# Side-chain swaps in an antibody Fv against a DUF4351 protein

The target was the DUF4351 domain-containing protein from Paracandidimonas soli.

Target sequence: MLTLPSALAPDFEQATRAIEQEYTMSFVMSFERNAEARGKAEGMLSILQYQLSRKFGALPDWVDTRLKQADTDTLVLWSDRILFADTLEEVFEVRN

Starting Fv, numbered sequentially along each chain: VH: EVQLVESGGGVVQPGRSLRLSCAASGFTISNFPTHWVRQAPGRGLEWVAVIFVGGGSTHYVDSVKGRFTISRDNSKNTLYLQMNSLRAEDTAVYFCASEVVSDYGITHYWGQGTLVTVSS VL: DIQMTQSPSSLSASVGDRVTITCRASQSRLLTVNWYQQKPGKAPNLLIFANYFLASGVPSRFSGSGSGTEFTLTISSLQPEDFAAYYCLQLIYYPGTFGQGTRLEIK

Predicted starting complex, target first:
Amino acid sequence: MLTLPSALAPDFEQATRAIEQEYTMSFVMSFERNAEARGKAEGMLSILQYQLSRKFGALPDWVDTRLKQADTDTLVLWSDRILFADTLEEVFEVRN
Amino acid sequence: EVQLVESGGGVVQPGRSLRLSCAASGFTISNFPTHWVRQAPGRGLEWVAVIFVGGGSTHYVDSVKGRFTISRDNSKNTLYLQMNSLRAEDTAVYFCASEVVSDYGITHYWGQGTLVTVSS
Amino acid sequence: DIQMTQSPSSLSASVGDRVTITCRASQSRLLTVNWYQQKPGKAPNLLIFANYFLASGVPSRFSGSGSGTEFTLTISSLQPEDFAAYYCLQLIYYPGTFGQGTRLEIK
């Protein structure tokens, strides 16, 4: 069960979450435009790594391995998850 | 209009401290990763430090670890670099830079730099 | 640390020429590179981000390519305003590292 926003006063938490969501949404929109212009897997991989780095900071080595092994459908899945993920691990989580 | 303005540079002796400021206008500095980059006279660019969105993690080039501290005051929309135990090799123009994402794409804004000279 | 080695360190060319600047990473890791232009006495400007993508407001004569350890910036037809210094930067792994720069001059 995923419960969004709960740790802070509602007004502050809502404002903080809105700022983070707007930043992430702008990257997602840019990703779609750039992937179309660059083509498929190479463009998607490059921009996804860039987005992960900017949202979550320094990327651990396991991220490198996961990104190299992913197919296009998986890259799209992870790109969608970035919008709402609070942690790097949540982006890459296996779900059934 | 987006603008970054550095200040606080000057001439100091080795071992002394300086604090650089980078005042942002036209955007909220805490929404984007912000960096310090320096350029020694006649030399190339060197990345120095970053502070990430949400006031989270920071990283530094090895030569300044333990001496320099990057920080941000969101109420003043200002980035700082506290530079302690300054050395001659820290002499450079210091730029602040921010990665900004908008509906029109991605760009970086840079200040015009502030000169720090460390000499006897 | 990942070192970025640019070549050439300087280059003379004429308006209308096609030029290519190369940046090589010291390690084989998944990597994206940004490219910056700097004119004398000015702050750098972003040209290309994440290997391939034009920054906002950058002319389409600039393009980026590369993967693995080798990355390139290409200017398809030089204009008078393109004579400047150029730098690559990797900021996926920390510390971030710039290439040493390439000075592009009028022939």

Every structure and binding outcome described here came from calculation, and none was measured in an experiment.

## Trial 1

The swaps were F to L at VH position 32 and, in VL, L to Q at position 31, Y to S at 52 and F to T at 53. Predicted binding was reduced, so the starting design remained the reference.

In the reference, VH F32 lay against target Y23, and VL L31 grazed target Q49. VL Y52 covered target R38, E42 and S46, while VL F53 met target N34, R38 and G43. The variant could not be placed reliably. Removing three aromatic rings plausibly cost packing surface, though no swap was isolated.

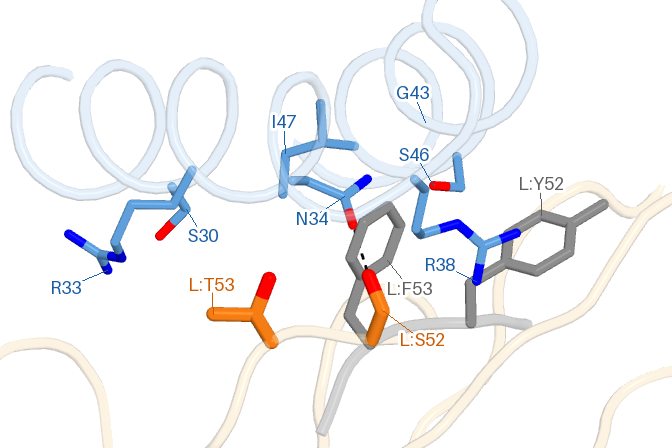
VL F53 to T and Y52 to S near target N34, R38, G43 and S46, with old side chains gray, new ones orange and target residues blue. Dashes in these pictures mark polar contacts in a single prediction; some don't hold up in repeat predictions, and the text doesn't count them.

## Trial 2

VH received F to W at position 32, V to I at 101 and D to E at 103, alongside L to Y at VL position 91. The calculation strongly disfavored this set.

VH F32 had rested on target Y23, and VH V101 on target S26 and F27. Backbone hydrogen bonds had joined VH D103 to target R33, and VL L91 to target S53 and R54. Every replacement was larger, suggesting crowding, but no dependable structure emerged to show it.

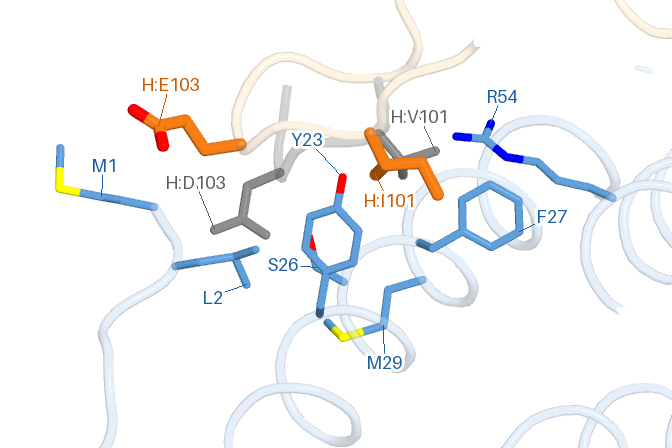
VH V101 to I and D103 to E, with target Y23, S26, F27 and M29.

## Trial 3

Two VL swaps, N to F at position 34 and I to E at 92, greatly reduced predicted binding.

VL N34 had only brushed target Y50 and R54, while VL I92 leaned on target Q49. The new contacts were uncertain. A bulky ring may not have fitted, or a charge may have been costly to bury where a hydrocarbon had sat.

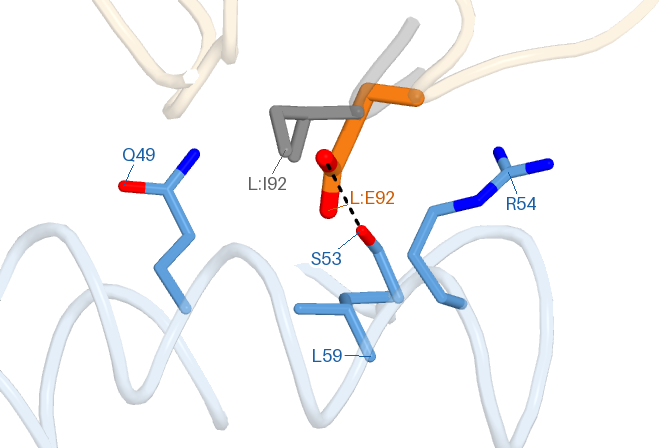
VL I92 to E beside target Q49, S53, R54 and L59.

## Trial 4

This trial combined R to L at VL position 29 with F to R at VL position 53. Predicted binding fell sharply.

VL R29 had formed a salt bridge with target D61, which leucine could not make. Arginine at VL 53 put a flexible, charged chain where a flat ring had packed. Either change could have mattered, and the modelled complex was too uncertain to separate them.

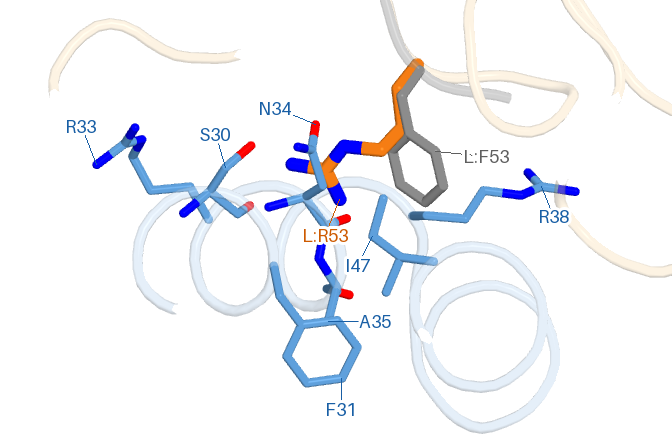
VL F53 to R, with the variant laid onto the reference pose, near target S30, F31, N34 and I47.

## Trial 5

G to E at VH position 105 came with L to A at VL position 91. The calculation favored the pair, and both were carried into a new reference.

VH G105 had grazed target R33, and the glutamate made similarly faint contact with target S26 and R33. VL A91 kept the backbone hydrogen bond to target R54 but lost the one to S53. Nearby, VH D103 traded its backbone bond to target R33 for one to E22, which VH Y104 also engaged. A smaller VL side chain or a shifted VH loop may have eased the fit, but the credit belonged to the pair.

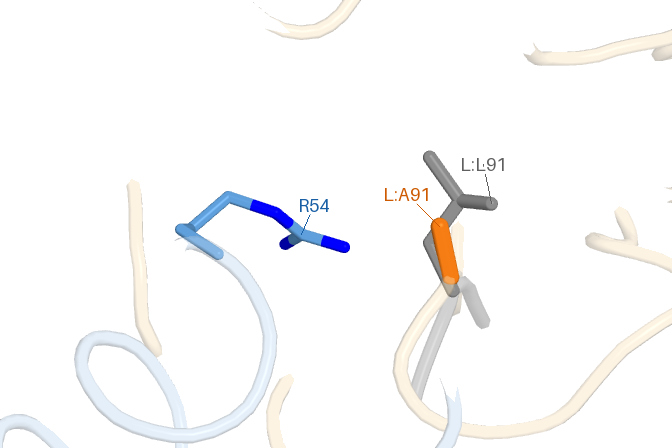
VL L91 to A next to target R54.

## Trial 6

The VL swaps were L to Y at position 30 and Y to I at 94. Together they were heavily disfavored by the calculation.

VL L30 had nestled among target L45, Q49, L67 and K68, with backbone hydrogen bonds to Q49 and D64. VL Y94 had covered target A58. No trustworthy pose was found, but that partly hydrophobic patch may have suited leucine better than a longer ring with a polar tip.

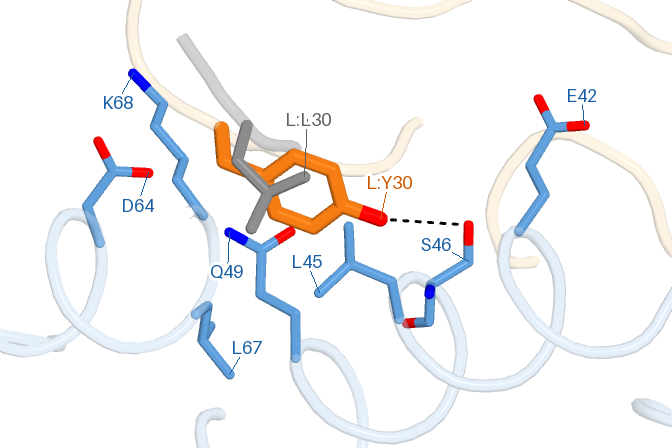
VL L30 to Y among target L45, Q49, D64, L67 and K68.

## Trial 7

With Y to R at VH position 104 and F to Y at VL position 53, predicted binding was reduced.

VH Y104 had packed against target E22, M25 and M29 and made backbone bonds to E22 and S26, whereas arginine found no lasting partner. VL F53 had sat among target S30, F31, N34, A37 and I47. Tyrosine kept target N34 and I47 but otherwise turned to R38 and G43, hydrogen bonding to the G43 backbone. That new bond evidently did not offset the other changes.

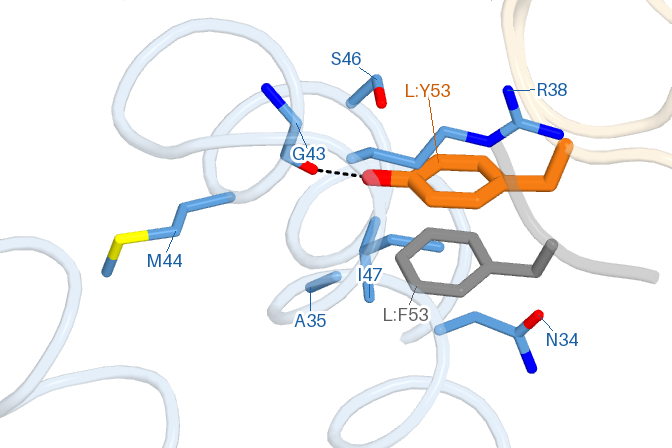
VL F53 to Y with target N34, R38, G43 and I47.

## Trial 8

Four swaps fell in CDR-H3 of VH: V to A at position 101, D to E at 103, Y to T at 104 and H to L at 108. Predicted binding was much reduced.

Alanine lost the packing of VH V101 against target Y23 and S26. VH residues 103 and 104 gave up their hold on target E22 for glancing contacts, and VH 108 lost its light touch on target Y50. VL F49 also parted from target F27 and S30, suggesting that the loosening spread beyond the loop.

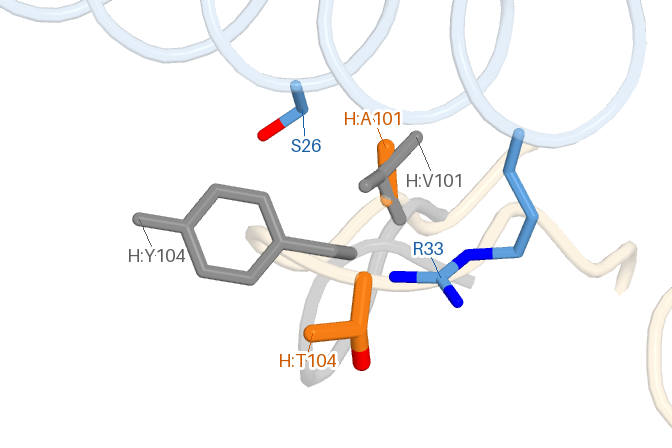
VH Y104 to T and V101 to A near target S26 and R33, with the old binder laid onto the new pose.

## Trial 9

P to I at VH position 33 was paired with F to I at VL position 49. The calculation disfavored the result.

VH P33 had skimmed target Y23 and R54, and isoleucine packed more fully against the latter. However, the framework residue VL F49 had spanned target F27, S30, I47 and Y50, and its replacement reached only Y50. Losing the ring's broad reach probably outweighed the gains.

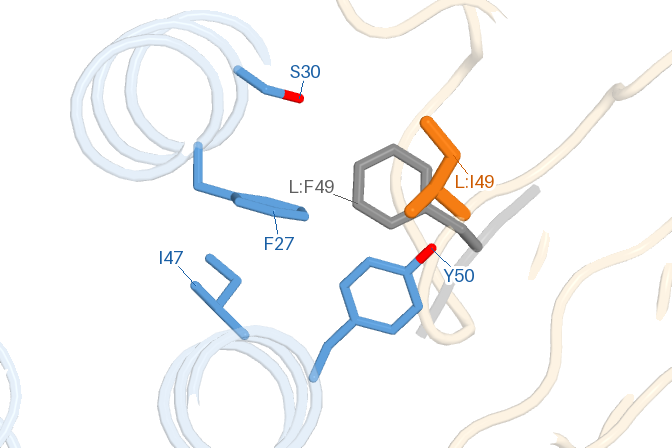
VL F49 to I facing target F27, S30, I47 and Y50.

## Trial 10

VL took S to N at position 28 and Y to N at 52, and predicted binding dropped steeply.

VL S28 had scarcely reached target K68, while VL Y52 lay over target A37, G43 and S46. Such small residues can leave room for a ring to lie flat, a role asparagine would probably fill poorly. Without a reliable pose, this remained an inference.

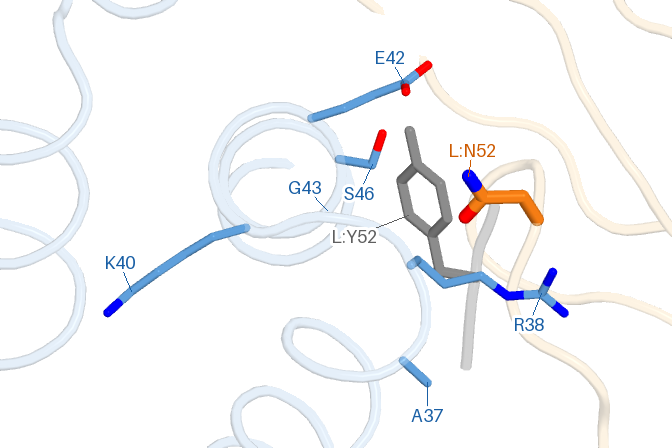
VL Y52 to N near target A37, G43 and S46.

## Trial 11

The swaps L to F at VL position 31 and Y to H at VL position 94 were strongly disfavored by the calculation.

VL L31 had made marginal contact with target Q49, and VL Y94 had rested on target A58. The variant's placement was unresolved, and these modest contacts did not explain so large a loss.

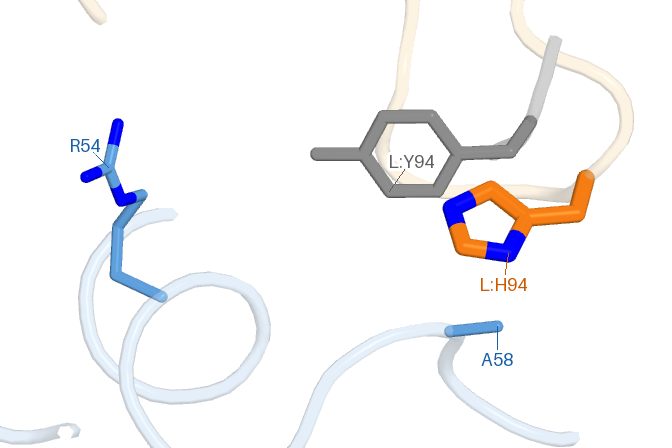
VL Y94 to H beside target R54 and A58.

## Trial 12

VL carried Y to E at position 52, F to Y at 53, A to R at 91 and I to L at 92. Predicted binding was far below that of the reference.

The rings at VL 52 and 53 had covered target residues including F31, A37, G43 and I47. VL A91 had made a backbone bond to target R54, and VL I92 had met target Q49 and Y50. No convincing complex formed in the model. Lost ring packing was one possible cause, and a bulky positive residue near target R54 was another.

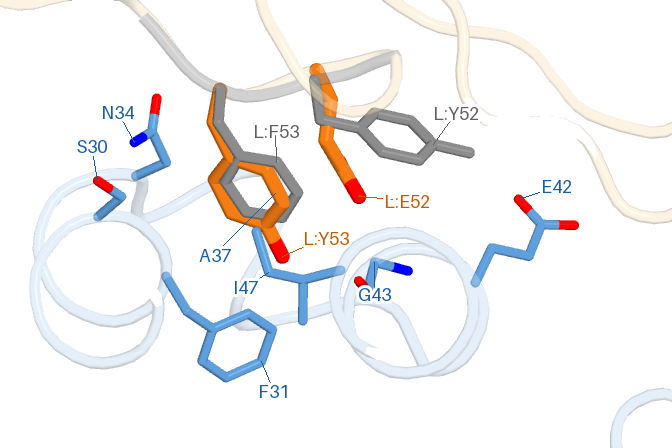
VL F53 to Y and Y52 to E, with the variant laid onto the reference pose, near target F31, A37, E42 and I47.

## Trial 13

In VH, N to G at position 31 accompanied S to Q at 57. Predicted binding improved, and this variant became the reference.

VH S57 had lacked a stable partner. Glutamine packed against target G57 and hydrogen bonded to the backbone of F56 and A58, so its longer amide side chain apparently bridged a gap that serine could not. VH G31 touched target I19 more lightly than asparagine had, but VH T28 and F32 gained packing there. Either swap could have contributed.

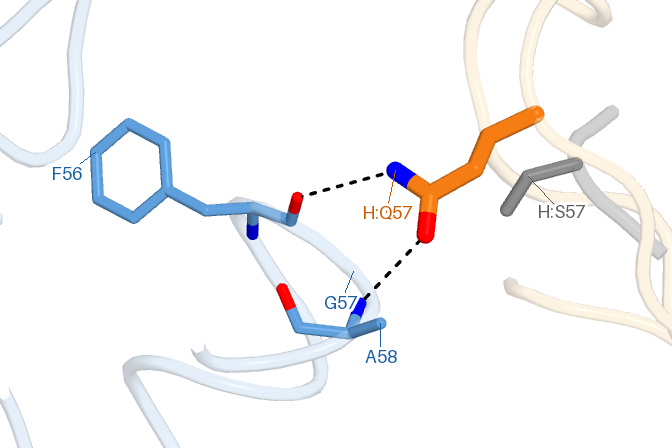
VH S57 to Q against target F56, G57 and A58.

## Trial 14

R to V at VL position 29 and Y to R at VL position 93 came next. The calculation disfavored them by a wide margin.

Valine could not preserve the salt bridge from VL R29 to target D61. VL Y93 had only skirted target Q49, L59 and D64. The new arrangement was uncertain, but as in trial 4, a large loss accompanied removal of VL R29, suggesting that its charge mattered.

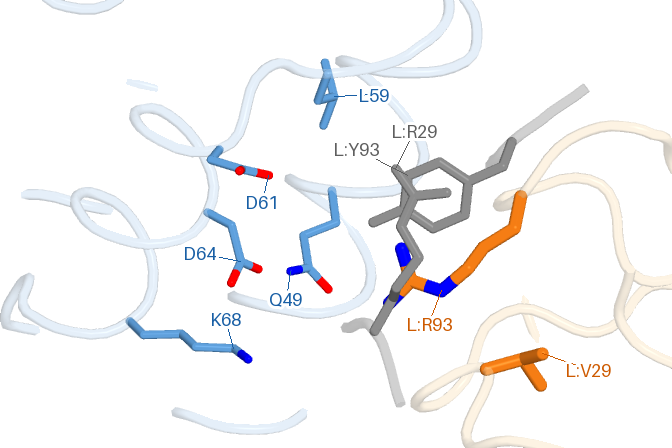
VL Y93 to R and R29 to V near target Q49, L59, D61 and D64.

## Trial 15

The VH swaps were G to R at position 54, V to G at 100, Y to G at 104 and I to P at 106. The set was favored by the calculation, and all four were kept.

Where glycine had made no steady contact, VH R54 formed a salt bridge with target E20, packed against K55, F56 and D86, and bonded to the D86 backbone. These gains may have outweighed the nearby like charge of target K55.

VH G100 newly grazed target Y23, and VH P106 retained isoleucine's packing against target S26 and F27. VH G104 gave up tyrosine's contacts with target E22, M25 and M29, so that ring was dispensable in this combination. Elsewhere, VH E105 gained a salt bridge to target R33, while VH E99 lost contact with target Y50. No single swap could be credited.

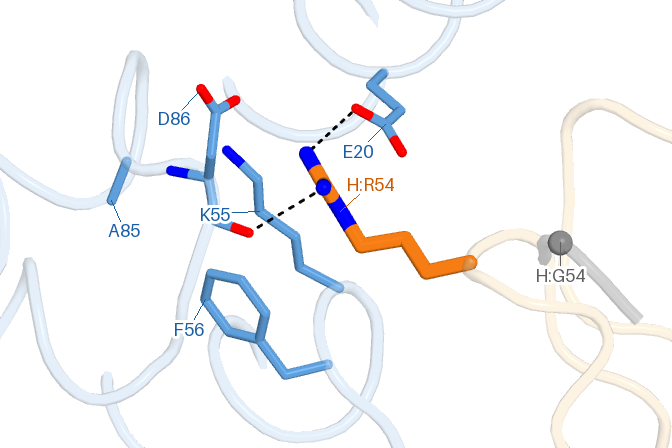
VH G54 to R among target E20, K55, F56 and D86.

## The final design

The trial 15 variant was the best overall, with predicted binding greatly improved over the start.

Final sequences: VH: EVQLVESGGGVVQPGRSLRLSCAASGFTISGFPTHWVRQAPGRGLEWVAVIFVRGGQTHYVDSVKGRFTISRDNSKNTLYLQMNSLRAEDTAVYFCASEGVSDGEPTHYWGQGTLVTVSS VL: DIQMTQSPSSLSASVGDRVTITCRASQSRLLTVNWYQQKPGKAPNLLIFANYFLASGVPSRFSGSGSGTEFTLTISSLQPEDFAAYYCLQAIYYPGTFGQGTRLEIK

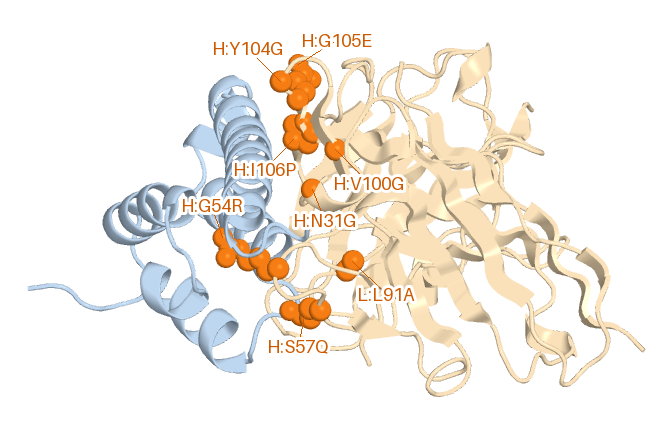
The final complex, with the target pale blue, the binder pale orange and side chains that differ from the start as orange spheres.

## What the predictions favored

Because swaps always came in groups, preferences at single positions remained inferences. In VL, the predictions favored keeping aromatic F49, Y52 and F53 over the target surface around F27, F31, G43, I47 and Y50. They also favored hydrophobic VL L30 near target L67, positive VL R29 opposite target D61, VL I92 against target Q49 and Y50, and VL Y94 over target A58. Small alanine suited VL position 91.

In VH, the favored design packed F32, V101 and P106 along the target helix bearing I19, Y23, S26 and F27. Long polar side chains complemented that packing: VH Q57 reached the target backbone at F56 and A58, while VH R54, E99 and E105 paired with target E20, R54 and R33, respectively.

The calculation disfavored sets that replaced those VL rings, removed VL R29, enlarged VL 30 or 91, put a charge at VL 92, or stripped CDR-H3 contacts without supplying others. It favored preserving the VL packing surface while adding hydrogen bonds and complementary charges from VH positions that had previously made little contact.